# Shaping an antibody against a phage tail assembly protein

The target, a phage tail assembly protein sequence from Methanobrevibacter sp.: MGTELEKVNAGKVTLMIHGKEREIKFGFSAWAKLEEEYNGLKNLEKLQKDVEERPFKVIPHLLFIGLLDKEGVTEENILDDYGLNDIEMITEVFNRAIYGSLPQEESSKTEVEAK

The starting antibody Fv: VH: QVQLVQSGAEVKKPGSSVKVSCKASGGTFRFSSIHWVRQAPGQGLEWIGRISLLLDKINYNQKFKGRATITADKSTSTAYMELSSLRSEDTAVYYCARASLFGWKLPEYWGQGTLVTVSS VL: QIQLTQSPSSLSASVGDRVTITCSASSSVSDIYWYQQKPGKAPKAWIYYTNNLASGVPSRFSGSGSGTDYTLTISSLQPEDFATYYCQQFSNYTATFGGGTKVEIK

This is the structural model for those sequences.
Amino acid sequence: MGTELEKVNAGKVTLMIHGKEREIKFGFSAWAKLEEEYNGLKNLEKLQKDVEERPFKVIPHLLFIGLLDKEGVTEENILDDYGLNDIEMITEVFNRAIYGSLPQEESSKTEVEAK
Amino acid sequence: QVQLVQSGAEVKKPGSSVKVSCKASGGTFRFSSIHWVRQAPGQGLEWIGRISLLLDKINYNQKFKGRATITADKSTSTAYMELSSLRSEDTAVYYCARASLFGWKLPEYWGQGTLVTVSS
Amino acid sequence: QIQLTQSPSSLSASVGDRVTITCSASSSVSDIYWYQQKPGKAPKAWIYYTNNLASGVPSRFSGSGSGTDYTLTISSLQPEDFATYYCQQFSNYTATFGGGTKVEIK
């Protein structure tokens, strides 16, 4: 049996959050929040550095921004049902949600894919 | 900037073992996944296994279970891969490669490779 | 357990040609990653998560696909693109590589 991502790859990126399967999606509004927080798309290299340096603060924040159903969920409690051994699966969920949402246009117009 | 420097080339006899080292600099070693990949002359890439340094978890390609041993020394930022019971078909360039546990899941930074030659 | 089959194993093409390389998985995968390797060098990450170009990769490269069938396309082949291209998947904490596709000048 493959991972949770492999099982749901046919349609959506999801994660079990507080007993419910919830969708994580970086649509236009989620990207707009990231752009605002990182002062433009050219600073998404800084996002990767932030993840590397402060993973336990930044990863719940990113997941929350992309979470479609936020009922009962905060950045502080979004991952309460998970432990450290789940972190690789959790980061693959947010990476797939982010990188699956990126435009496929030329990289010279944005530095997101480049850095 | 992440850099990976591997130990030098080795010549080994069949039945012996080899231990290749991979010293990392730059980035946060503890938040790394170190992968080992080999390439026989004229052949494609073959994944051997990896170690998650935060979780101390090791995963092997089933083909190498029982012969490959992946370890790391966090105090020196060095990963190791030991391959035992060497045969001539184990002649290959052995690469280490680093991926972040929190960024891209696949290795982006590669060592220079270590040629291991197994011959009588 | 997931096997990746690349096709063709080699091809000869002229500068300016459109080149398409396929990667077929034995069972469904979430994404495919691509590497470029030139003789005597370590592989370079080229395309990640199916369709995202790595830093410095020219826009003439693209990736697509889903499920079991994936492609790498070069819209107008250039002299520096002659290399071997490998696809890779990562699932259940293990990786596999395709057999490679060697792109040669005609």
């Amino acid at each position: 049996m493959g991972t949770e991502l492999e099982k749901v790859n046919a349609g959506k990126v999801t994660l079990m959050i507080h007993g419910k399967e919830r969708e994580i999606k970086f649509g236009f509004s989620a990207w707009a929040k990231l752009e605002e927080e990182y002062n433009g798309l050219k600073n998404l290299e800084k996002l990767q550095k932030d993840v590397e340096e402060r993973p336990f603060k930044v990863i719940p924040h990113l997941l929350f921004i992309g979470l479609l159903d936020k009922e009962g969920v905060t950045e502080e409690n979004i991952l309460d049902d998970y432990g450290l051994n789940d972190i690789e699966m959790i980061t693959e969920v947010f990476n797939r949600a982010i990188y699956g949402s990126l435009p496929q246009e030329e990289s010279s117009k944005t530095e997101v894919e480049a850095k | 900037q992440v850099q990976l420097v591997q130990s030098g080339a080795e010549v080994k006899k069949p039945g012996s073992s080899v231990k290749v080292s991979c010293k990392a600099s730059g980035g946060t070693f503890r938040f790394s996944s170190i992968h080992w990949v080999r390439q026989a002359p004229g052949q494609g890439l073959e994944w051997i296994g990896r170690i998650s340094l935060l979780l101390d978890k090791i995963n092997y390609n089933q083909k190498f279970k029982g012969r490959a041993t992946i370890t790391a020394d966090k105090s020196t930022s060095t990963a190791y891969m030991e391959l035992s019971s060497l045969r001539s078909e184990d002649t290959a360039v052995y690469y280490c490669a680093r991926a972040s546990l929190f960024g891209w899941k696949l290795p982006e930074y590669w060592g220079q490779g270590t040629l291991v030659t197994v011959s009588s | 357990q997931i096997q990746l089959t690349q096709s063709p194993s080699s091809l000869s093409a002229s500068v300016g040609d459109r080149v398409t390389i396929t990667c077929s998985a034995s069972s469904s995968v979430s994404d495919i990653y691509w590497y470029q390797q030139k003789p005597g060098k370590a592989p370079k990450a080229w395309i990640y998560y199916t369709n995202n170009l790595a830093s410095g990769v020219p826009s003439r490269f693209s990736g697509s696909g889903s499920g079991t069938d994936y492609t790498l396309t070069i819209s107008s082949l250039q002299p520096e693109d002659f290399a071997t291209y490998y696809c890779q998947q990562f699932s259940n904490y293990t990786a596999t590589f395709g057999g490679g596709t060697k792109v040669e000048i005609k």

The site is mostly helical, with hydrophobic target residues such as V51, I87 and F94 among the acidic E52, E88 and E92. Antibody residues are labelled heavy or light, and unlabelled residues belong to the target. Numbering runs sequentially along each chain.

Every structure and outcome here is a computational prediction, untested by experiment. Each step is compared with the baseline, the best design so far.

## The heavy loops around V51 and P55

Problem: Heavy F102, in CDR-H3, rests against V51 and I59. What does heavy F102L do?

Solution: Predicted affinity rises sharply, and this becomes the baseline. In a shifted pose, the leucine contacts L47, V51, T91 and F94, and its backbone hydrogen-bonds to N95. Heavy K57 and heavy W104 also engage E88. A smaller, branched side chain probably fits this hydrophobic patch better than a flat ring.

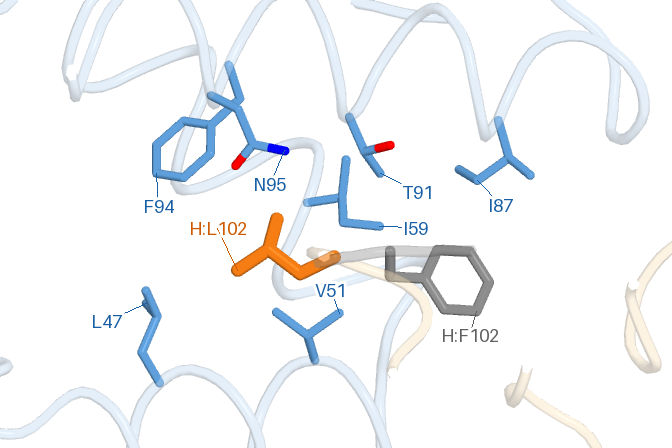
Heavy F102L, with the old side chain gray, the new one orange and target residues including L47, V51 and F94 blue. Each close-up shows one of several predicted models, with close polar atoms joined by dashes; the text counts only contacts that most of the models share.

Problem: Heavy F31, in CDR-H1, lies against E52 and P55. How does heavy F31L fare?

Solution: Predicted affinity is about level, so the baseline stays. Leucine touches the same residues, suggesting that the ring is dispensable.

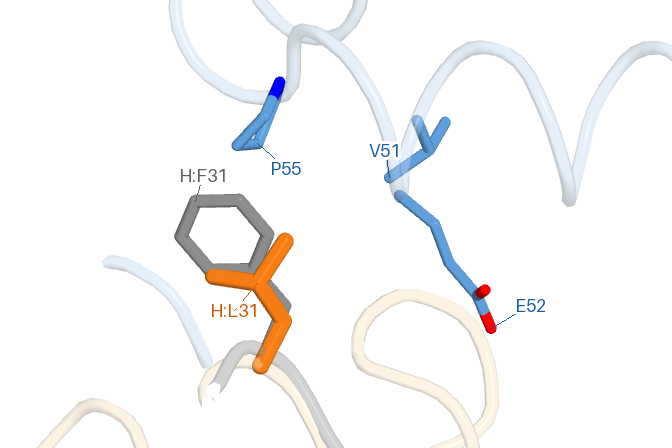
Heavy F31L beside target V51, E52 and P55.

## The light loops and the stretch from E88 to Q104

Problem: Light N51, in CDR-L2, hydrogen-bonds to Q104. What follows from light N51P?

Solution: Predicted affinity hardly moves, and the mutation is dropped. Proline makes no lasting contact, so that hydrogen bond probably contributes little.

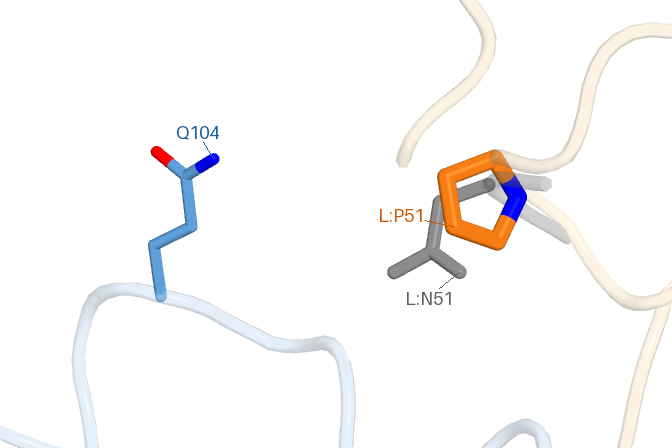
Light N51P with target Q104.

Problem: Heavy W104 lies against E88 and hydrogen-bonds to its backbone and to T91, while light N52 touches Y99. What about heavy W104P + light N52R?

Solution: Predicted affinity falls, and neither is kept. The arginine hydrogen-bonds to Q104 and the backbones of Y99 and L102, but the proline only grazes N95. Losing tryptophan's contacts may outweigh the gains, though this step cannot separate the mutations.

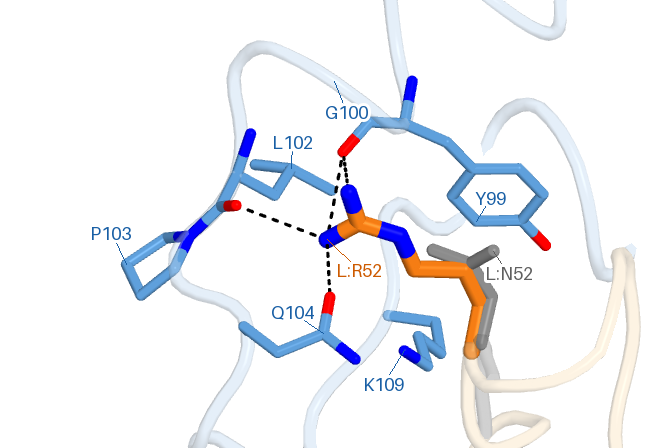
Light N52R near target Y99, L102 and Q104, with the old binder overlaid on the new pose.

Problem: Light S30, in CDR-L1, only brushes R96. What happens with light S30R?

Solution: The design ties by the score, leaving the baseline in place. Arginine lies against R96, where repulsion between like charges may cancel the added contact.

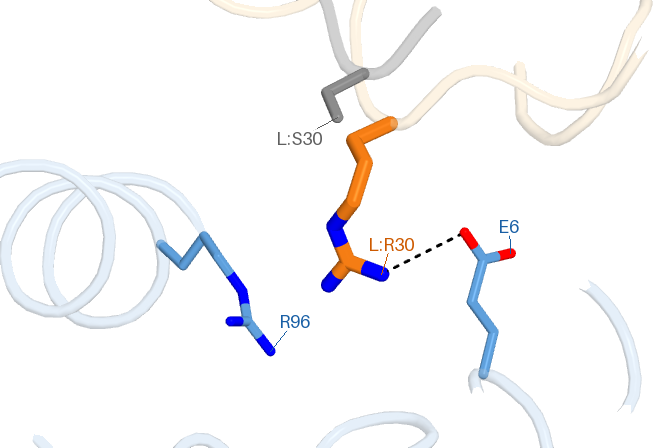
Light S30R with target E6 and R96.

Problem: Heavy S33 scarcely reaches E88, while heavy K57 forms a salt bridge with it. How does heavy S33R + heavy K57N compare?

Solution: The pair is inferior by the score and is set aside. Arginine takes over the salt bridge and asparagine makes no steady contact. The accompanying shift may be the cost: heavy W104 loses its bond to T91, and light Y48 leaves Y99.

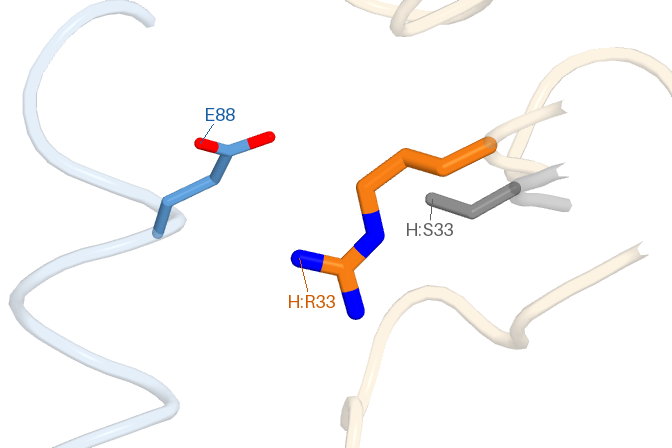
Heavy S33R with target E88.

## The flanks of the site

Problem: Heavy F31 still touches E52 and P55, and light N52 touches Y99. What comes of heavy F31S + light N52W?

Solution: Predicted affinity increases, and both join the baseline. Serine hydrogen-bonds to the E52 backbone, while tryptophan spreads across L41, Y99 and L102. The backbone of heavy L101 also gains a bond to E52. Either the polar contacts or the broader hydrophobic cover could be responsible.

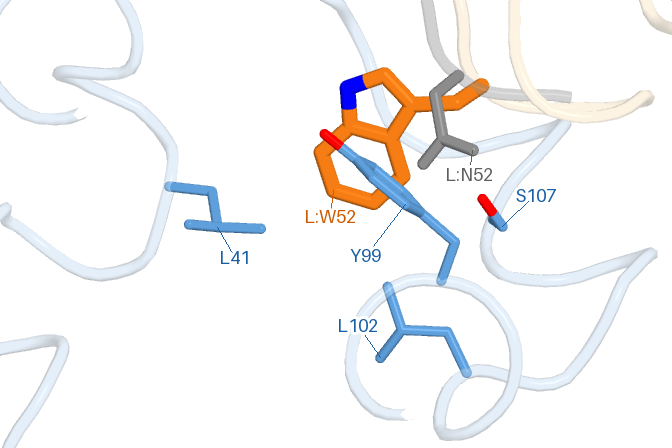
Light N52W among target L41, Y99 and L102.

Problem: Heavy L55, in CDR-H2, sits against L84, I87 and E88. What is the effect of heavy L55Y?

Solution: Predicted affinity decreases, so leucine stays. Tyrosine keeps those neighbours, adds N85 and hydrogen-bonds to E88. The contacts do not explain the decline.

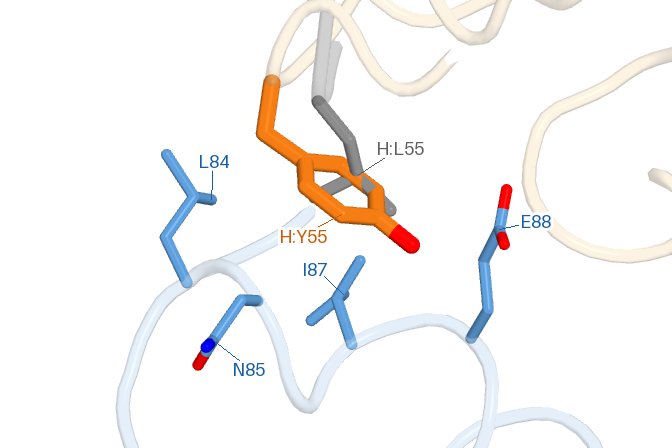
Heavy L55Y beside target L84, N85, I87 and E88.

## Around E92, N95 and Y99

Problem: Heavy W104 now contacts E88 and E92, still hydrogen-bonding to T91 and the E88 backbone. How does heavy W104R do?

Solution: Predicted affinity falls steeply, and tryptophan is retained. Despite the nearby acids, arginine only skims E92 and N95. As with proline earlier, the likely loss is the indole's combination of a broad surface and a well-placed hydrogen bond donor.

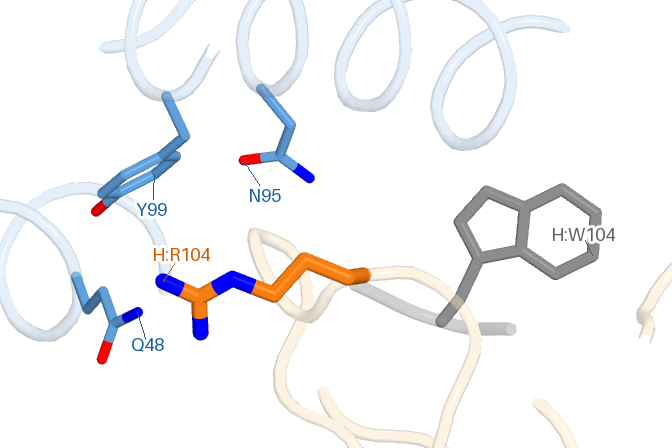
Heavy W104R with target Q48, N95 and Y99, the old binder overlaid on the new pose.

Problem: Light Y49 hydrogen-bonds to N95 and rests on N95 and Y99. Where does light Y49L lead?

Solution: It is inferior by the score and is not kept. Leucine holds on to Y99 alone. Without tyrosine's reach and hydroxyl, it apparently cannot engage the polar N95.

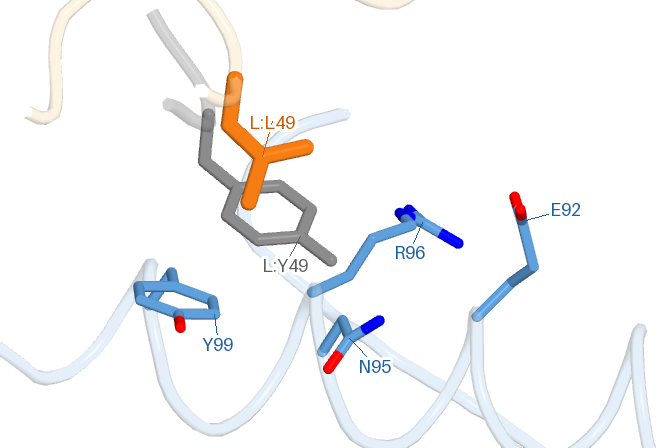
Light Y49L near target E92, N95 and Y99.

Problem: Heavy G103 has no steady contact with the target. What does heavy G103L bring?

Solution: Predicted affinity rises, making this the baseline. Leucine only brushes L44, Q48 and N95, but heavy S100 and heavy E108 now hydrogen-bond to Q48, and the backbone of heavy T28 to E52. The benefit may be indirect, with the loop settling differently once its flexible glycine is gone.

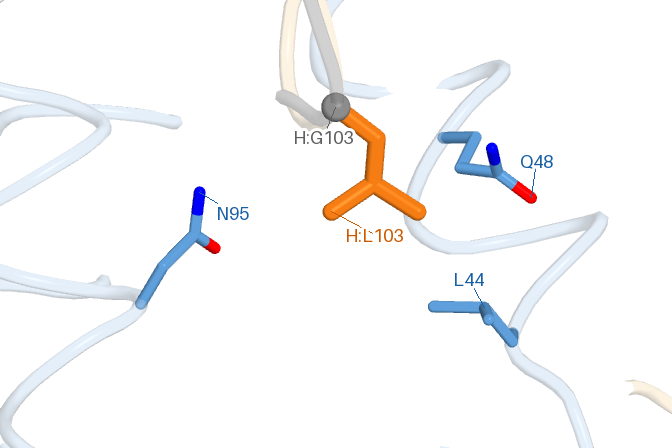
Heavy G103L with target L44, Q48 and N95.

Problem: Heavy K105 forms a salt bridge with E92, close to the positive R96. How does heavy K105R compare?

Solution: Predicted affinity is essentially unchanged, so lysine remains. Arginine has the same partner and the same like-charged neighbour, and either cation seems to serve.

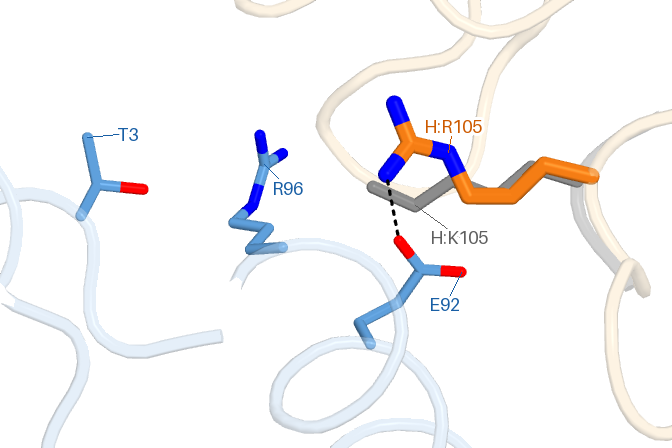
Heavy K105R beside target E92 and R96.

Problem: Light W52 now leans on L41 and L102. What happens on reverting it with light W52N?

Solution: Predicted affinity holds about steady, and the baseline keeps tryptophan. Asparagine touches Y99 instead. This hints that heavy F31S mattered more in the earlier pair, although the baseline has changed since then.

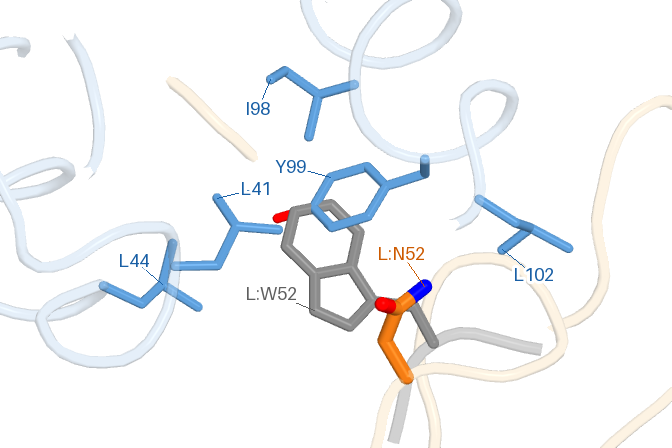
Light W52N among target L41, Y99 and L102.

## CDR-H3 against Q48, V51 and E52

Problem: Heavy L101 nestles against V51, P55 and I87, with a backbone hydrogen bond to E52. What does heavy L101H do?

Solution: Predicted affinity decreases greatly, and the mutation is discarded. Histidine keeps V51 and I87 and hydrogen-bonds to T91, but loses P55 and the bond to E52. A polar ring probably suits these hydrophobic neighbours poorly.

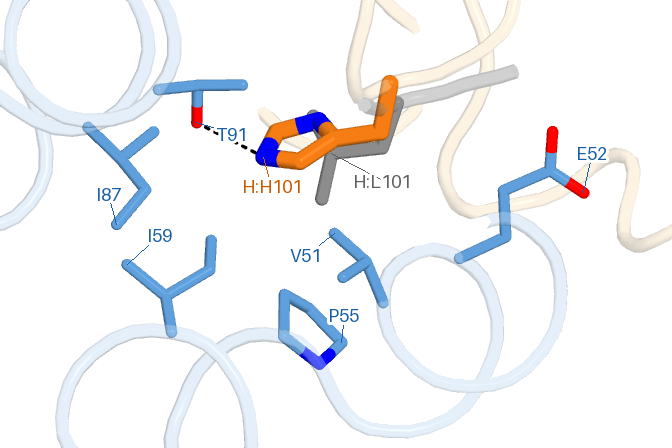
Heavy L101H among target V51, P55, I87 and T91.

Problem: Heavy R98 forms a salt bridge with E52, and heavy S100 hydrogen-bonds to Q48. What about heavy R98P + heavy S100T?

Solution: Predicted affinity falls, so the baseline stands. Threonine preserves the bond to Q48 and touches E52, but proline makes no steady contact, and heavy T28 loses its bond to E52. The missing salt bridge is a plausible cause, though neither mutation is tested alone.

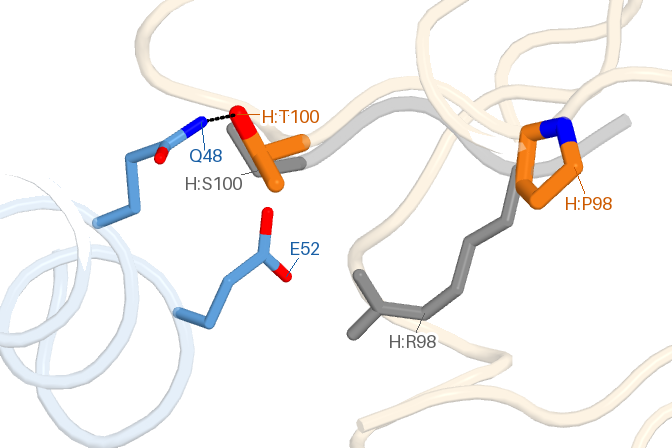
Heavy R98P + heavy S100T with target Q48 and E52.

## What this target wants

The best design, far superior to the start by the score, carries heavy F31S + heavy F102L + heavy G103L + light N52W: VH: QVQLVQSGAEVKKPGSSVKVSCKASGGTFRSSSIHWVRQAPGQGLEWIGRISLLLDKINYNQKFKGRATITADKSTSTAYMELSSLRSEDTAVYYCARASLLLWKLPEYWGQGTLVTVSS VL: QIQLTQSPSSLSASVGDRVTITCSASSSVSDIYWYQQKPGKAPKAWIYYTNWLASGVPSRFSGSGSGTDYTLTISSLQPEDFATYYCQQFSNYTATFGGGTKVEIK

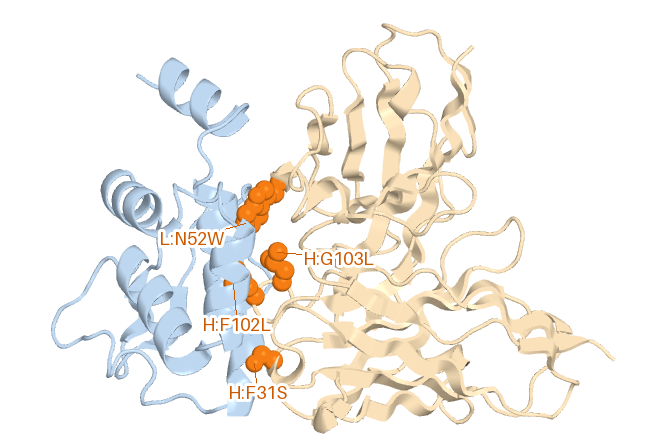
The final complex, with the target pale blue, the binder pale orange and side chains that differ from the start as orange spheres.

The predictions favor an interface built around CDR-H3. Leucines at heavy 101 and 102 cover the hydrophobic surface around V51, tryptophan at heavy 104 both packs and hydrogen-bonds near E88 and T91, and leucine is preferred to glycine at heavy 103.

Around that core, they favor leucine at heavy 55, tyrosine at light 49 facing N95, and positive side chains opposite the acids: heavy R50 at E88, heavy R98 at E52, and lysine or arginine at heavy 105 for E92. Serine at heavy 31 may help, while light 30, 51 and 52 tolerate the single mutations tried.

They weigh against swapping the leucines at heavy 55, 101 or 102 for the rings tested there, and against replacing heavy W104, even with a charge that complements the nearby acids.